A phenylalanine on a β-strand sat at the centre of the site on this target, a DUF167 family protein from Sneathiella, with a short helix and several aspartate-bearing loops around it. The binder was a helical miniprotein of 77 residues. All structures and binding outcomes here came from computation, and none was measured.

Target sequence: MSFLSTVDEKAWFRHADGLNLRVRLTPSASANRMQGVEKSGDGLTRAKVAVTVVPEKGKANKALIKILSKHLGVAQRDIDLVSGATDRNKTLLLKGDADSLEKTLKRLFAPVQ

Starting binder: EEEEEDEGLSEEEKKKKKERRKLSRIVDKLYKKIDEEFEKLIKEFSEELGNPEIARILSIMQNIAAKIYVAILYALQ

Folding the sequences together gives this model.
Amino acid sequence: MSFLSTVDEKAWFRHADGLNLRVRLTPSASANRMQGVEKSGDGLTRAKVAVTVVPEKGKANKALIKILSKHLGVAQRDIDLVSGATDRNKTLLLKGDADSLEKTLKRLFAPVQ
Amino acid sequence: EEEEEDEGLSEEEKKKKKERRKLSRIVDKLYKKIDEEFEKLIKEFSEELGNPEIARILSIMQNIAAKIYVAILYALQ
């Protein structure tokens, strides 16, 4: 009844090494953008990120990691792709202090509600 | 730098934290493989086999696996 009932409302969840972040990636966009959060059709909430690079051979994934690194202050080597290597719906591990990362994510991707 | 919180922990707490990290990384590897397989099957049924109903069921299963992954991570804390 506790933490599982709220896990779908946030785009992030705790991991022993930091936080996992759910992302919906839009490649080949006109500009690199951090576009807030959305609840997807599968009921999971994701942070929307747009990148200008094309979605081939990991280019979009690398661009995503660079943008997250810049905005979150996490080294690129500390951002791992956990799921969605070829899918626009991705989960990434952000290594670091979970409480600090959560505060940053709340500012960056504050839920509408 | 993120290890600065460890300076305030007992030796027993540091050992438990290290073990949780190790277990979480093992669970990450397992989940990554499972998610990759669902991704392949969903694409195959939706694109090559033309069966969107099965692809949708597989997507529901993938979503459940994602939630189970979160539950496992929280149980390890």

The binder met the target with its second helix, which included positions 21 to 39, and its third, which included 56 to 76. Each step edited the incumbent, the best design so far, and was judged against it. Edited residues are always the binder's, and the partners they touched are the target's.

Step 1 was Ser24→Tyr + Lys67→His. The serine had grazed His15 and Ala16, and the lysine had rested on Leu44. The pair was predicted to destabilize the complex severely, and no reliable binding mode emerged. Tyrosine may have been too bulky, or histidine too short and weakly charged.

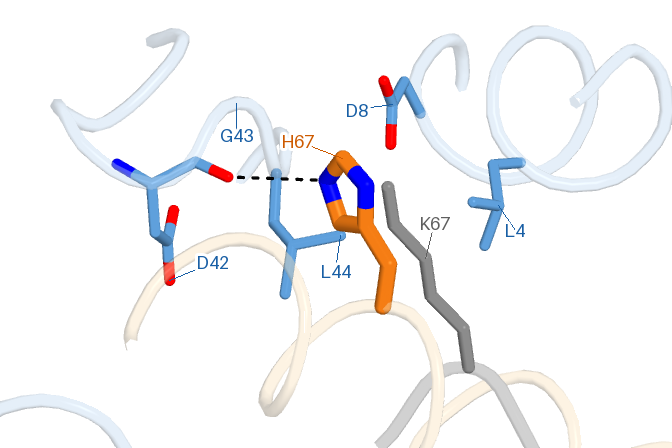
Lys67→His near the target's Asp8, Asp42 and Leu44, with the old side chain gray, the new one orange and target residues blue. Only one of the repeated predictions is pictured each time, with dashes for its possible hydrogen bonds; some don't hold up in repeat predictions, and the text doesn't count them.

Step 2 made Lys32→Asn + Glu39→Asp. Lys32 had brushed Leu81 and Val82, while Glu39 had hydrogen-bonded to Thr86 and the backbone of Thr86 and Asp87. A large destabilization was predicted, with the binder's placement uncertain. Aspartate, one methylene shorter, might not have reached that loop.

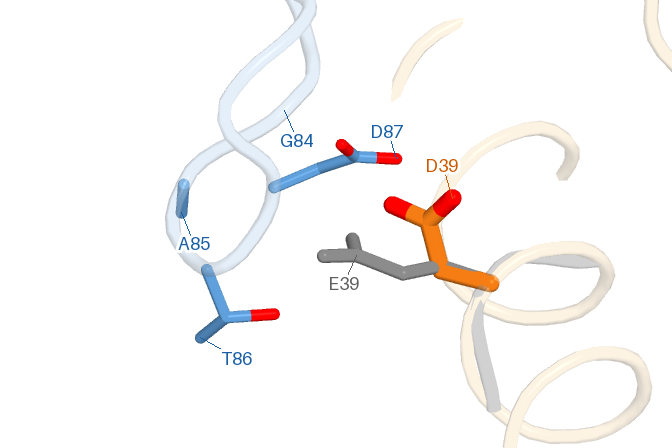
Glu39→Asp, overlaid on the earlier pose beside the target's Gly84 to Asp87.

Step 3, Glu39→Thr + Tyr69→Thr, replaced the same glutamate and a tyrosine that lay against Phe13 and Val82 and hydrogen-bonded to Asn20. The modelled complex was strongly destabilized and had no dependable geometry. Threonine probably offered neither the glutamate's reach nor the ring's surface.

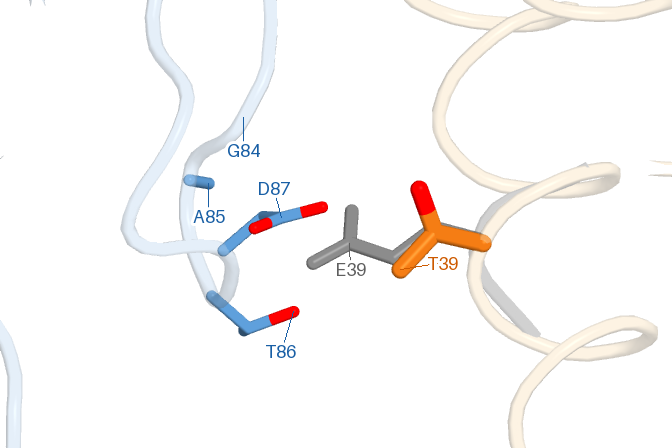
Glu39→Thr, overlaid on the earlier pose beside the target's Ala85, Thr86 and Asp87.

In step 4, Asp28→Asn + Tyr31→His altered a hydrogen-bonding partner of His15 and a ring covering Val82 and Ser83. This too was predicted to destabilize the complex greatly, leaving the docking unresolved. A smaller, more polar ring may have covered the valine poorly, though the edits could not be separated.

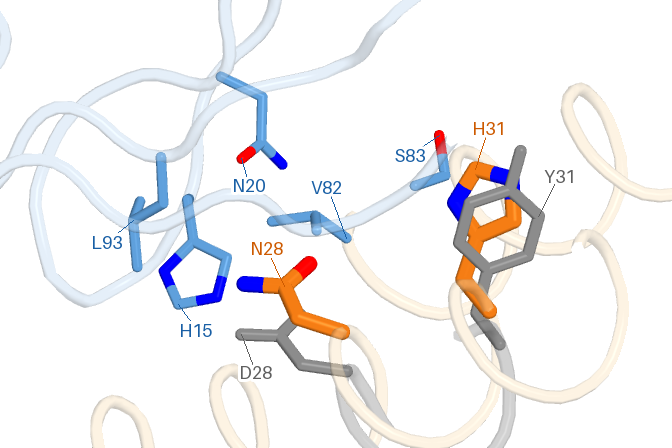
Asp28→Asn + Tyr31→His, overlaid on the earlier pose near the target's His15, Val82 and Ser83.

Step 5 combined Ser24→Ala + Ala66→Glu + Tyr74→Phe. Ser24 had skimmed His15 and Ala16, and Ala66 had skimmed Leu44. Tyr74 had contacted Phe3, Phe13 and Arg14, with a hydrogen bond to the Arg14 backbone. The trio was predicted to stabilize the complex and became the incumbent. Glu66 formed a salt bridge with Arg22, Phe74 retained only Phe3, and Ala24 remained marginal. The binder's Glu39 also gained backbone bonds to Gly84 and Ala85 and eased away from the like-charged Asp87. The new ion pair was a plausible cause, but was not tested alone.

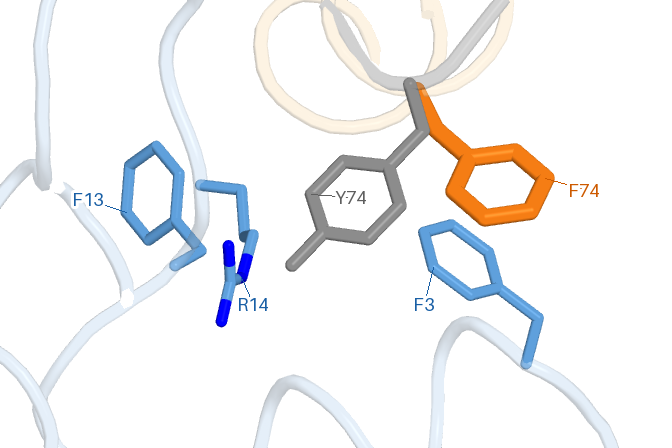
Tyr74→Phe with the target's Phe3, Phe13 and Arg14.

Step 6 tried Tyr31→Ala + Phe74→Tyr, changing the rings that lay on Val82 and Ser83 and on Phe3, respectively. The prediction was a far less stable complex with no trustworthy pose. Alanine would have left Val82 less buried, the likelier problem, since earlier designs had accommodated Tyr74.

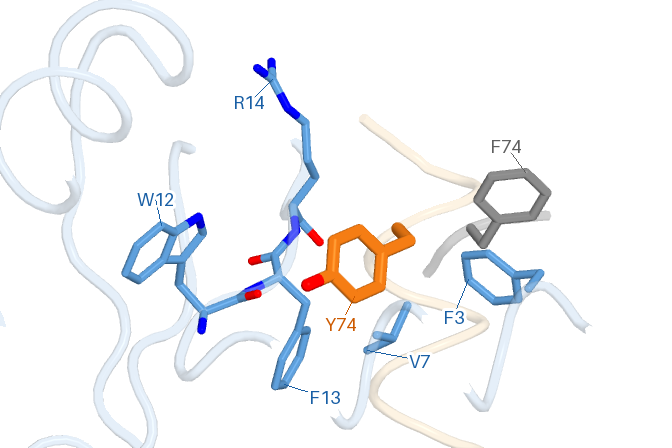
Phe74→Tyr, overlaid on the earlier pose near the target's Phe3, Phe13 and Arg14.

Step 7 was Lys32→Leu + Leu73→Gly. The lysine had lightly met Leu81 and Val82, and the leucine had leaned on Phe13 and His15. These edits were predicted to destabilize the complex sharply, and the binder found no clear seat. Glycine offered no side chain and may have loosened the helix.

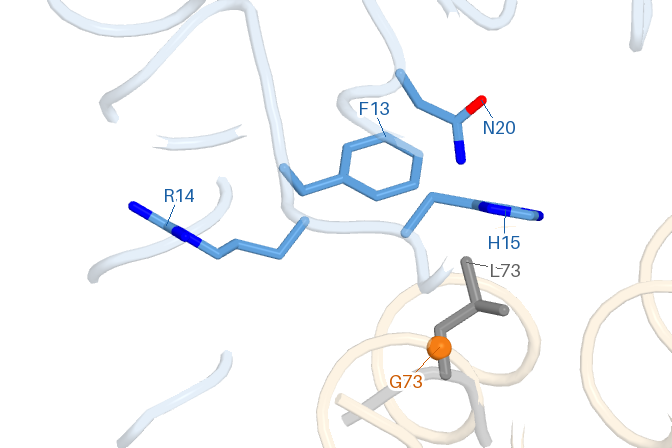
Leu73→Gly, overlaid on the earlier pose by the target's Phe13 and His15.

Step 8 made Asp28→Thr + Lys67→Arg. Asp28 had been hydrogen-bonded to His15, and Lys67 by then formed a salt bridge with Asp8. The complex was predicted to be stabilized, and both edits were carried forward. Thr28 kept the His15 bond and added contact with Val82, while Arg67 kept the salt bridge and also bonded to the Asp42 backbone. The binder's Glu66 picked up Thr91, although its Glu39 lost the Gly84 bond. Threonine's methyl and arginine's extra donors each seemed to add an interaction while preserving the old one.

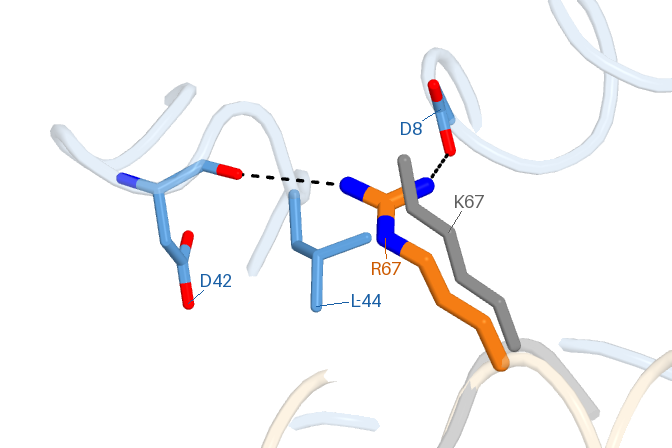
Lys67→Arg with the target's Asp8, Asp42 and Leu44.

In step 9, Val70→Ala + Leu73→Ser trimmed two neighbours of Phe13, which had also touched Val7 and His15, respectively. Stabilization was predicted, making this the incumbent. Ala70 gave up Val7 but kept Phe13, and Ser73 kept both its partners. Elsewhere the binder's Arg21 bonded to the Ala16 backbone, its Tyr69 settled against Asn20 and its Gln77 reached Arg14. Smaller side chains perhaps let the helix sit closer to the strand.

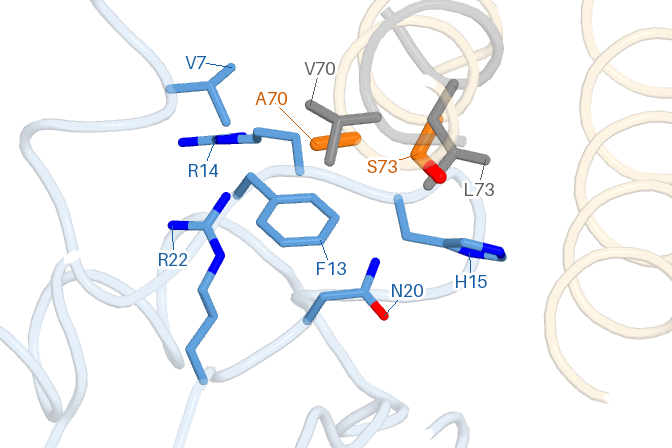
Val70→Ala + Leu73→Ser around the target's Val7, Phe13 and His15.

Step 10 tested Phe74→Tyr alone, the phenylalanine now lying against Arg14. Predicted stability was essentially unchanged, and the incumbent stayed. Tyrosine made the same contact, so its hydroxyl apparently mattered little, which further implicated Tyr31→Ala in step 6.

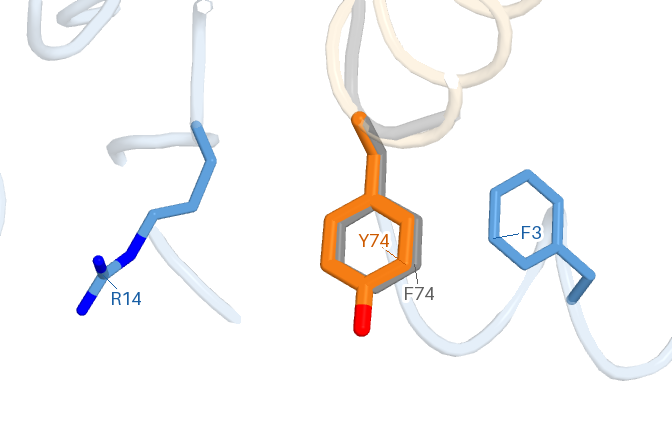
Phe74→Tyr near the target's Phe3 and Arg14.

Step 11, Phe74→Glu, replaced that same ring on Arg14. It was predicted to stabilize the complex and was kept. Glu74 lay along Phe13 and Arg14 and hydrogen-bonded to the Arg14 backbone. The binder's Ser73 gained bonds to that backbone and to Asn20, and its Gln77 met His15. No salt bridge with Arg14 appeared, so the benefit probably came from a flexible polar side chain allowing this hydrogen-bond network.

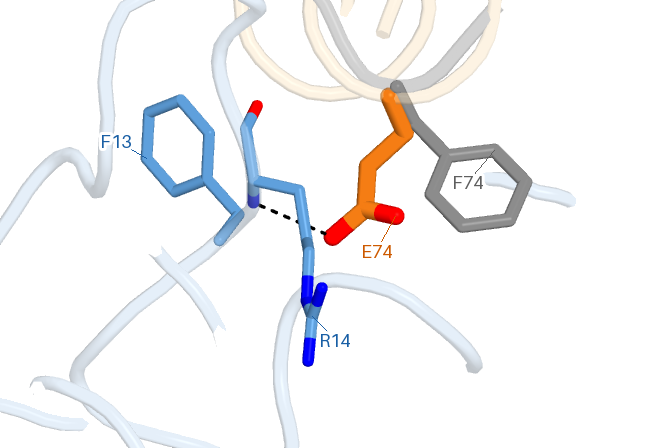
Phe74→Glu with the target's Phe13 and Arg14.

Step 12 was Glu66→Tyr + Ala70→Val. The glutamate had engaged Arg22 and Thr91, and the alanine had touched Phe13. A major destabilization was predicted, and the binder adopted a different pose. Tyr66 lay against Pro27, Thr86, Asp87 and Arg88, with Val70 on Pro55. Trading the salt bridge for a bulky ring may have dislodged the helix; valine had been tolerated at 70 before.

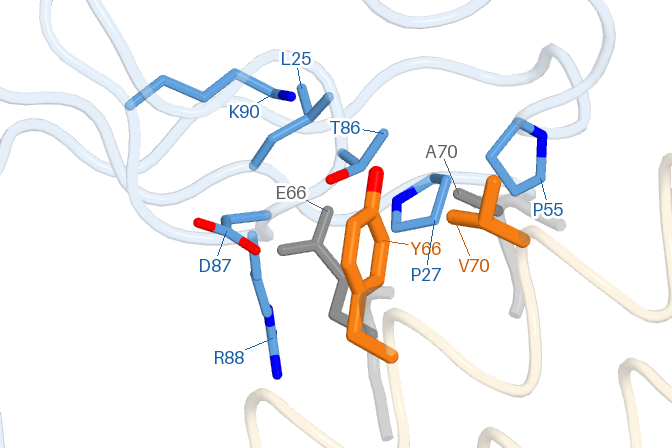
Glu66→Tyr + Ala70→Val, with the old binder overlaid on the new pose, near the target's Pro27, Pro55 and Thr86 to Arg88.

Step 13 paired Glu74→Asp + Leu76→Ala. Glu74 had held Phe13 and Arg14, whereas Leu76 had only grazed Ala16. The pair was predicted to destabilize the complex markedly. Asp74 still bonded to the Arg14 backbone but exchanged Phe13 for Val7, and Ala76 made no lasting contact. The binder's Arg21 lost its bonds to Ala16 and Asp17, and its Ala71 lost Phe3. The shorter acid may have pulled the helix out of position, though the missing leucine could also have contributed.

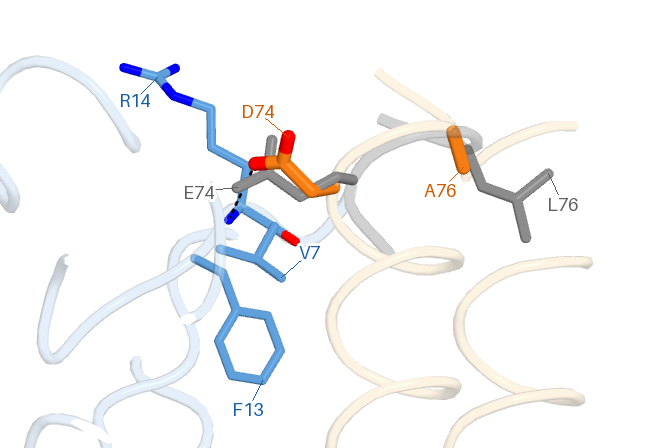
Glu74→Asp + Leu76→Ala with the target's Val7, Phe13 and Arg14.

Step 14, Glu1→Ser, changed a terminal loop residue with no persistent partner. The modelled complex was about as stable as before, and the edit was dropped. Serine likewise stayed clear of the target.

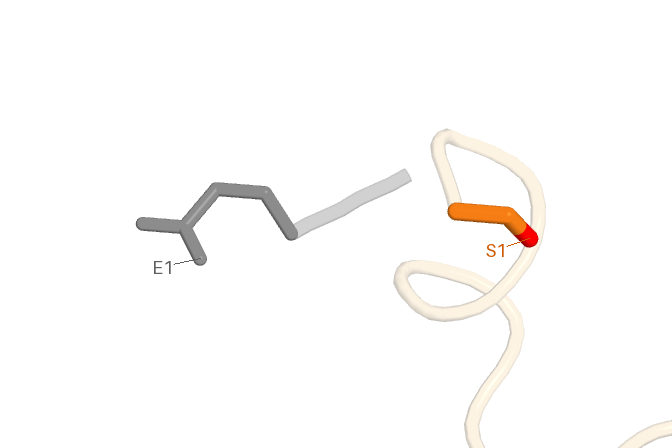
Glu1→Ser, with the old binder overlaid on the new pose and no target residue close enough to draw.

Step 15 made Glu37→Thr + Arg56→Met at helical positions that had no regular contact with the target. Predicted stability hardly moved, so the incumbent remained. Neither replacement found a partner, which probably explained the indifference.

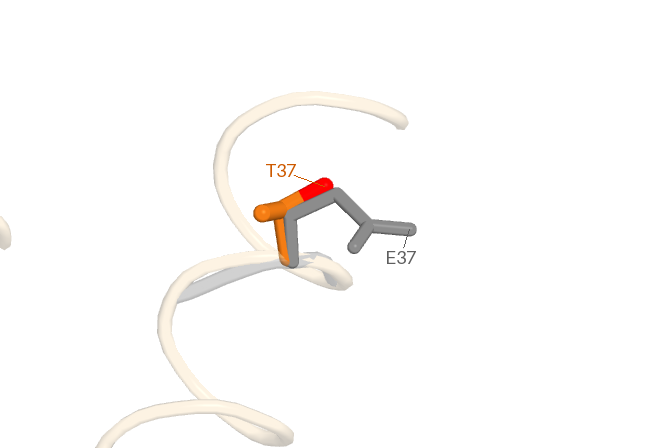
Glu37→Thr, with no target residue near enough to show.

In step 16, Gln62→Lys + Ile64→Thr altered two third-helix residues that also lacked steady partners. The predicted effect was neutral, and neither was kept. Lys62 formed a salt bridge with Asp87, Thr64 stayed unengaged, and the binder's Tyr31 bonded to Ser83. The contacts did not explain the absence of a gain, though exposed ion pairs often add little.

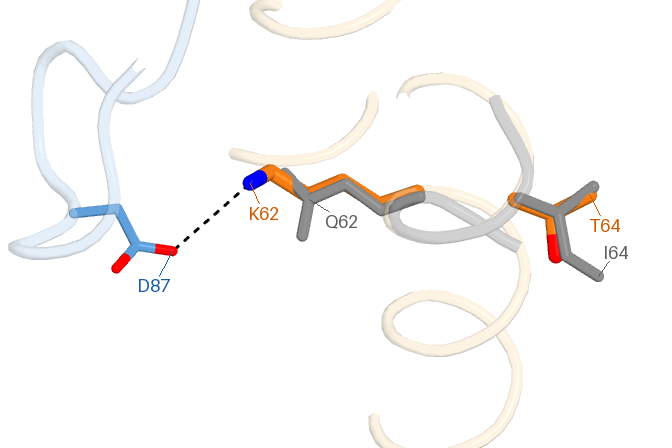
Gln62→Lys + Ile64→Thr with the target's Asp87.

Step 17 was Arg67→Leu + Ala71→Glu. The arginine had joined Asp8, Asp42 and Leu44, and the alanine had sat against Phe3. The complex was predicted to be heavily destabilized, with no credible arrangement. Leucine could not supply the arginine's polar bonds, and glutamate probably put a charge against a hydrophobic patch.

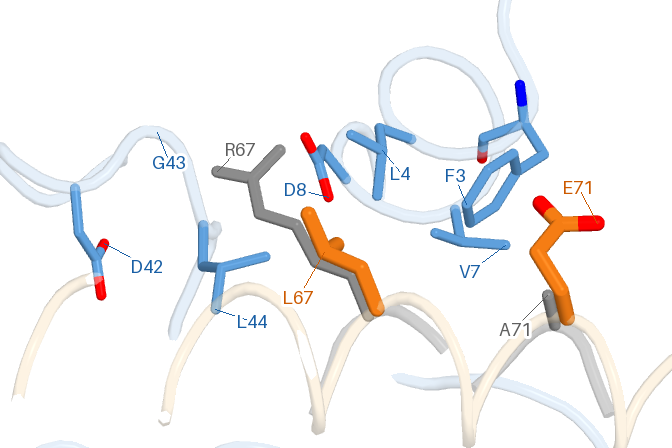
Arg67→Leu + Ala71→Glu, overlaid on the earlier pose near the target's Phe3, Asp8, Asp42 and Leu44.

Step 18 tried Arg25→Pro + Tyr69→Asp, replacing a salt-bridge partner of Asp17 and the ring spanning Phe13, Asn20 and Val82. A steep loss of stability was predicted, and the pose was indeterminate. Proline likely disrupted the helix, and aspartate would have suited the largely nonpolar patch poorly.

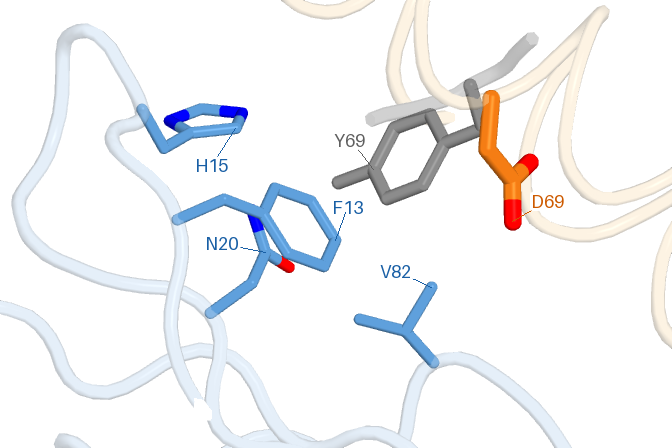
Tyr69→Asp, overlaid on the earlier pose by the target's Phe13, Asn20 and Val82.

Step 19 made Asp35→Asn + Tyr69→Gly. Asp35 had touched Ser83 and bonded to the Gly84 backbone, and Tyr69 had covered Phe13, Asn20 and Val82. The edits were predicted to destabilize the complex substantially. Asn35 kept only Ser83, and Gly69 had no stable contact. The binder's Ser73 lost its bond to Asn20, and its Glu39 its bond to the Thr86 backbone. Every replacement of Tyr69 had fared badly, suggesting that the ring was an anchor, although none was tested alone.

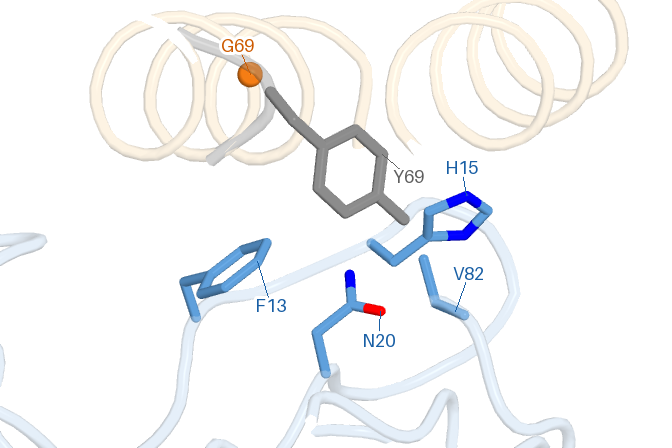
Tyr69→Gly with the target's Phe13, Asn20 and Val82.

The best design was therefore that of step 11, carrying Ser24→Ala + Asp28→Thr + Ala66→Glu + Lys67→Arg + Val70→Ala + Leu73→Ser + Tyr74→Glu. Its complex was confidently modelled and predicted to be far more stable than the starting one.

Final binder: EEEEEDEGLSEEEKKKKKERRKLARIVTKLYKKIDEEFEKLIKEFSEELGNPEIARILSIMQNIAERIYAAISEALQ

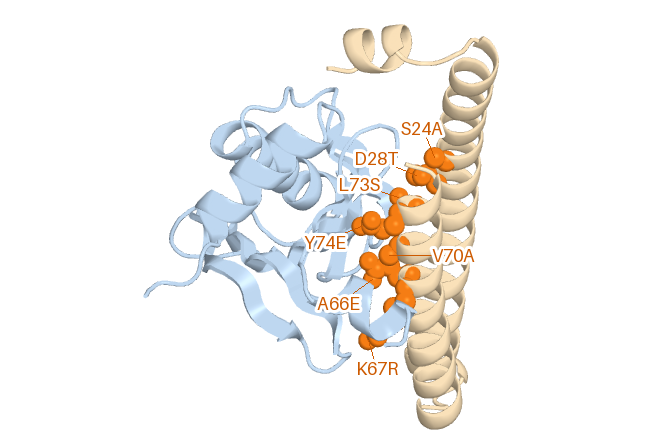
The whole final complex, with the target pale blue, the binder pale orange and side chains that differ from the start as orange spheres.

For this target, the predictions favored a binder with tyrosines at 31 and 69 covering the target's Val82, Ser83 and Phe13, and small residues at 70, 71 and 73 against its Phe13 and Phe3. Around that core they favored polar side chains of suitable reach: Thr28 for the target's His15, Ser73 and Glu74 for its Arg14 backbone, and Asp35 and Glu39 for its Gly84 to Thr86 loop. Complementary charges completed the interface, with the binder's Glu66 facing Arg22, its Arg67 facing Asp8, and its Arg21 and Arg25 facing Asp17. Mostly on the evidence of paired edits, the predictions disfavored shrinking either tyrosine, shortening Glu39 or Glu74, removing the charges at 66 and 67, adding bulk at 24 or charge at 71, and putting glycine or proline into the contacting helices.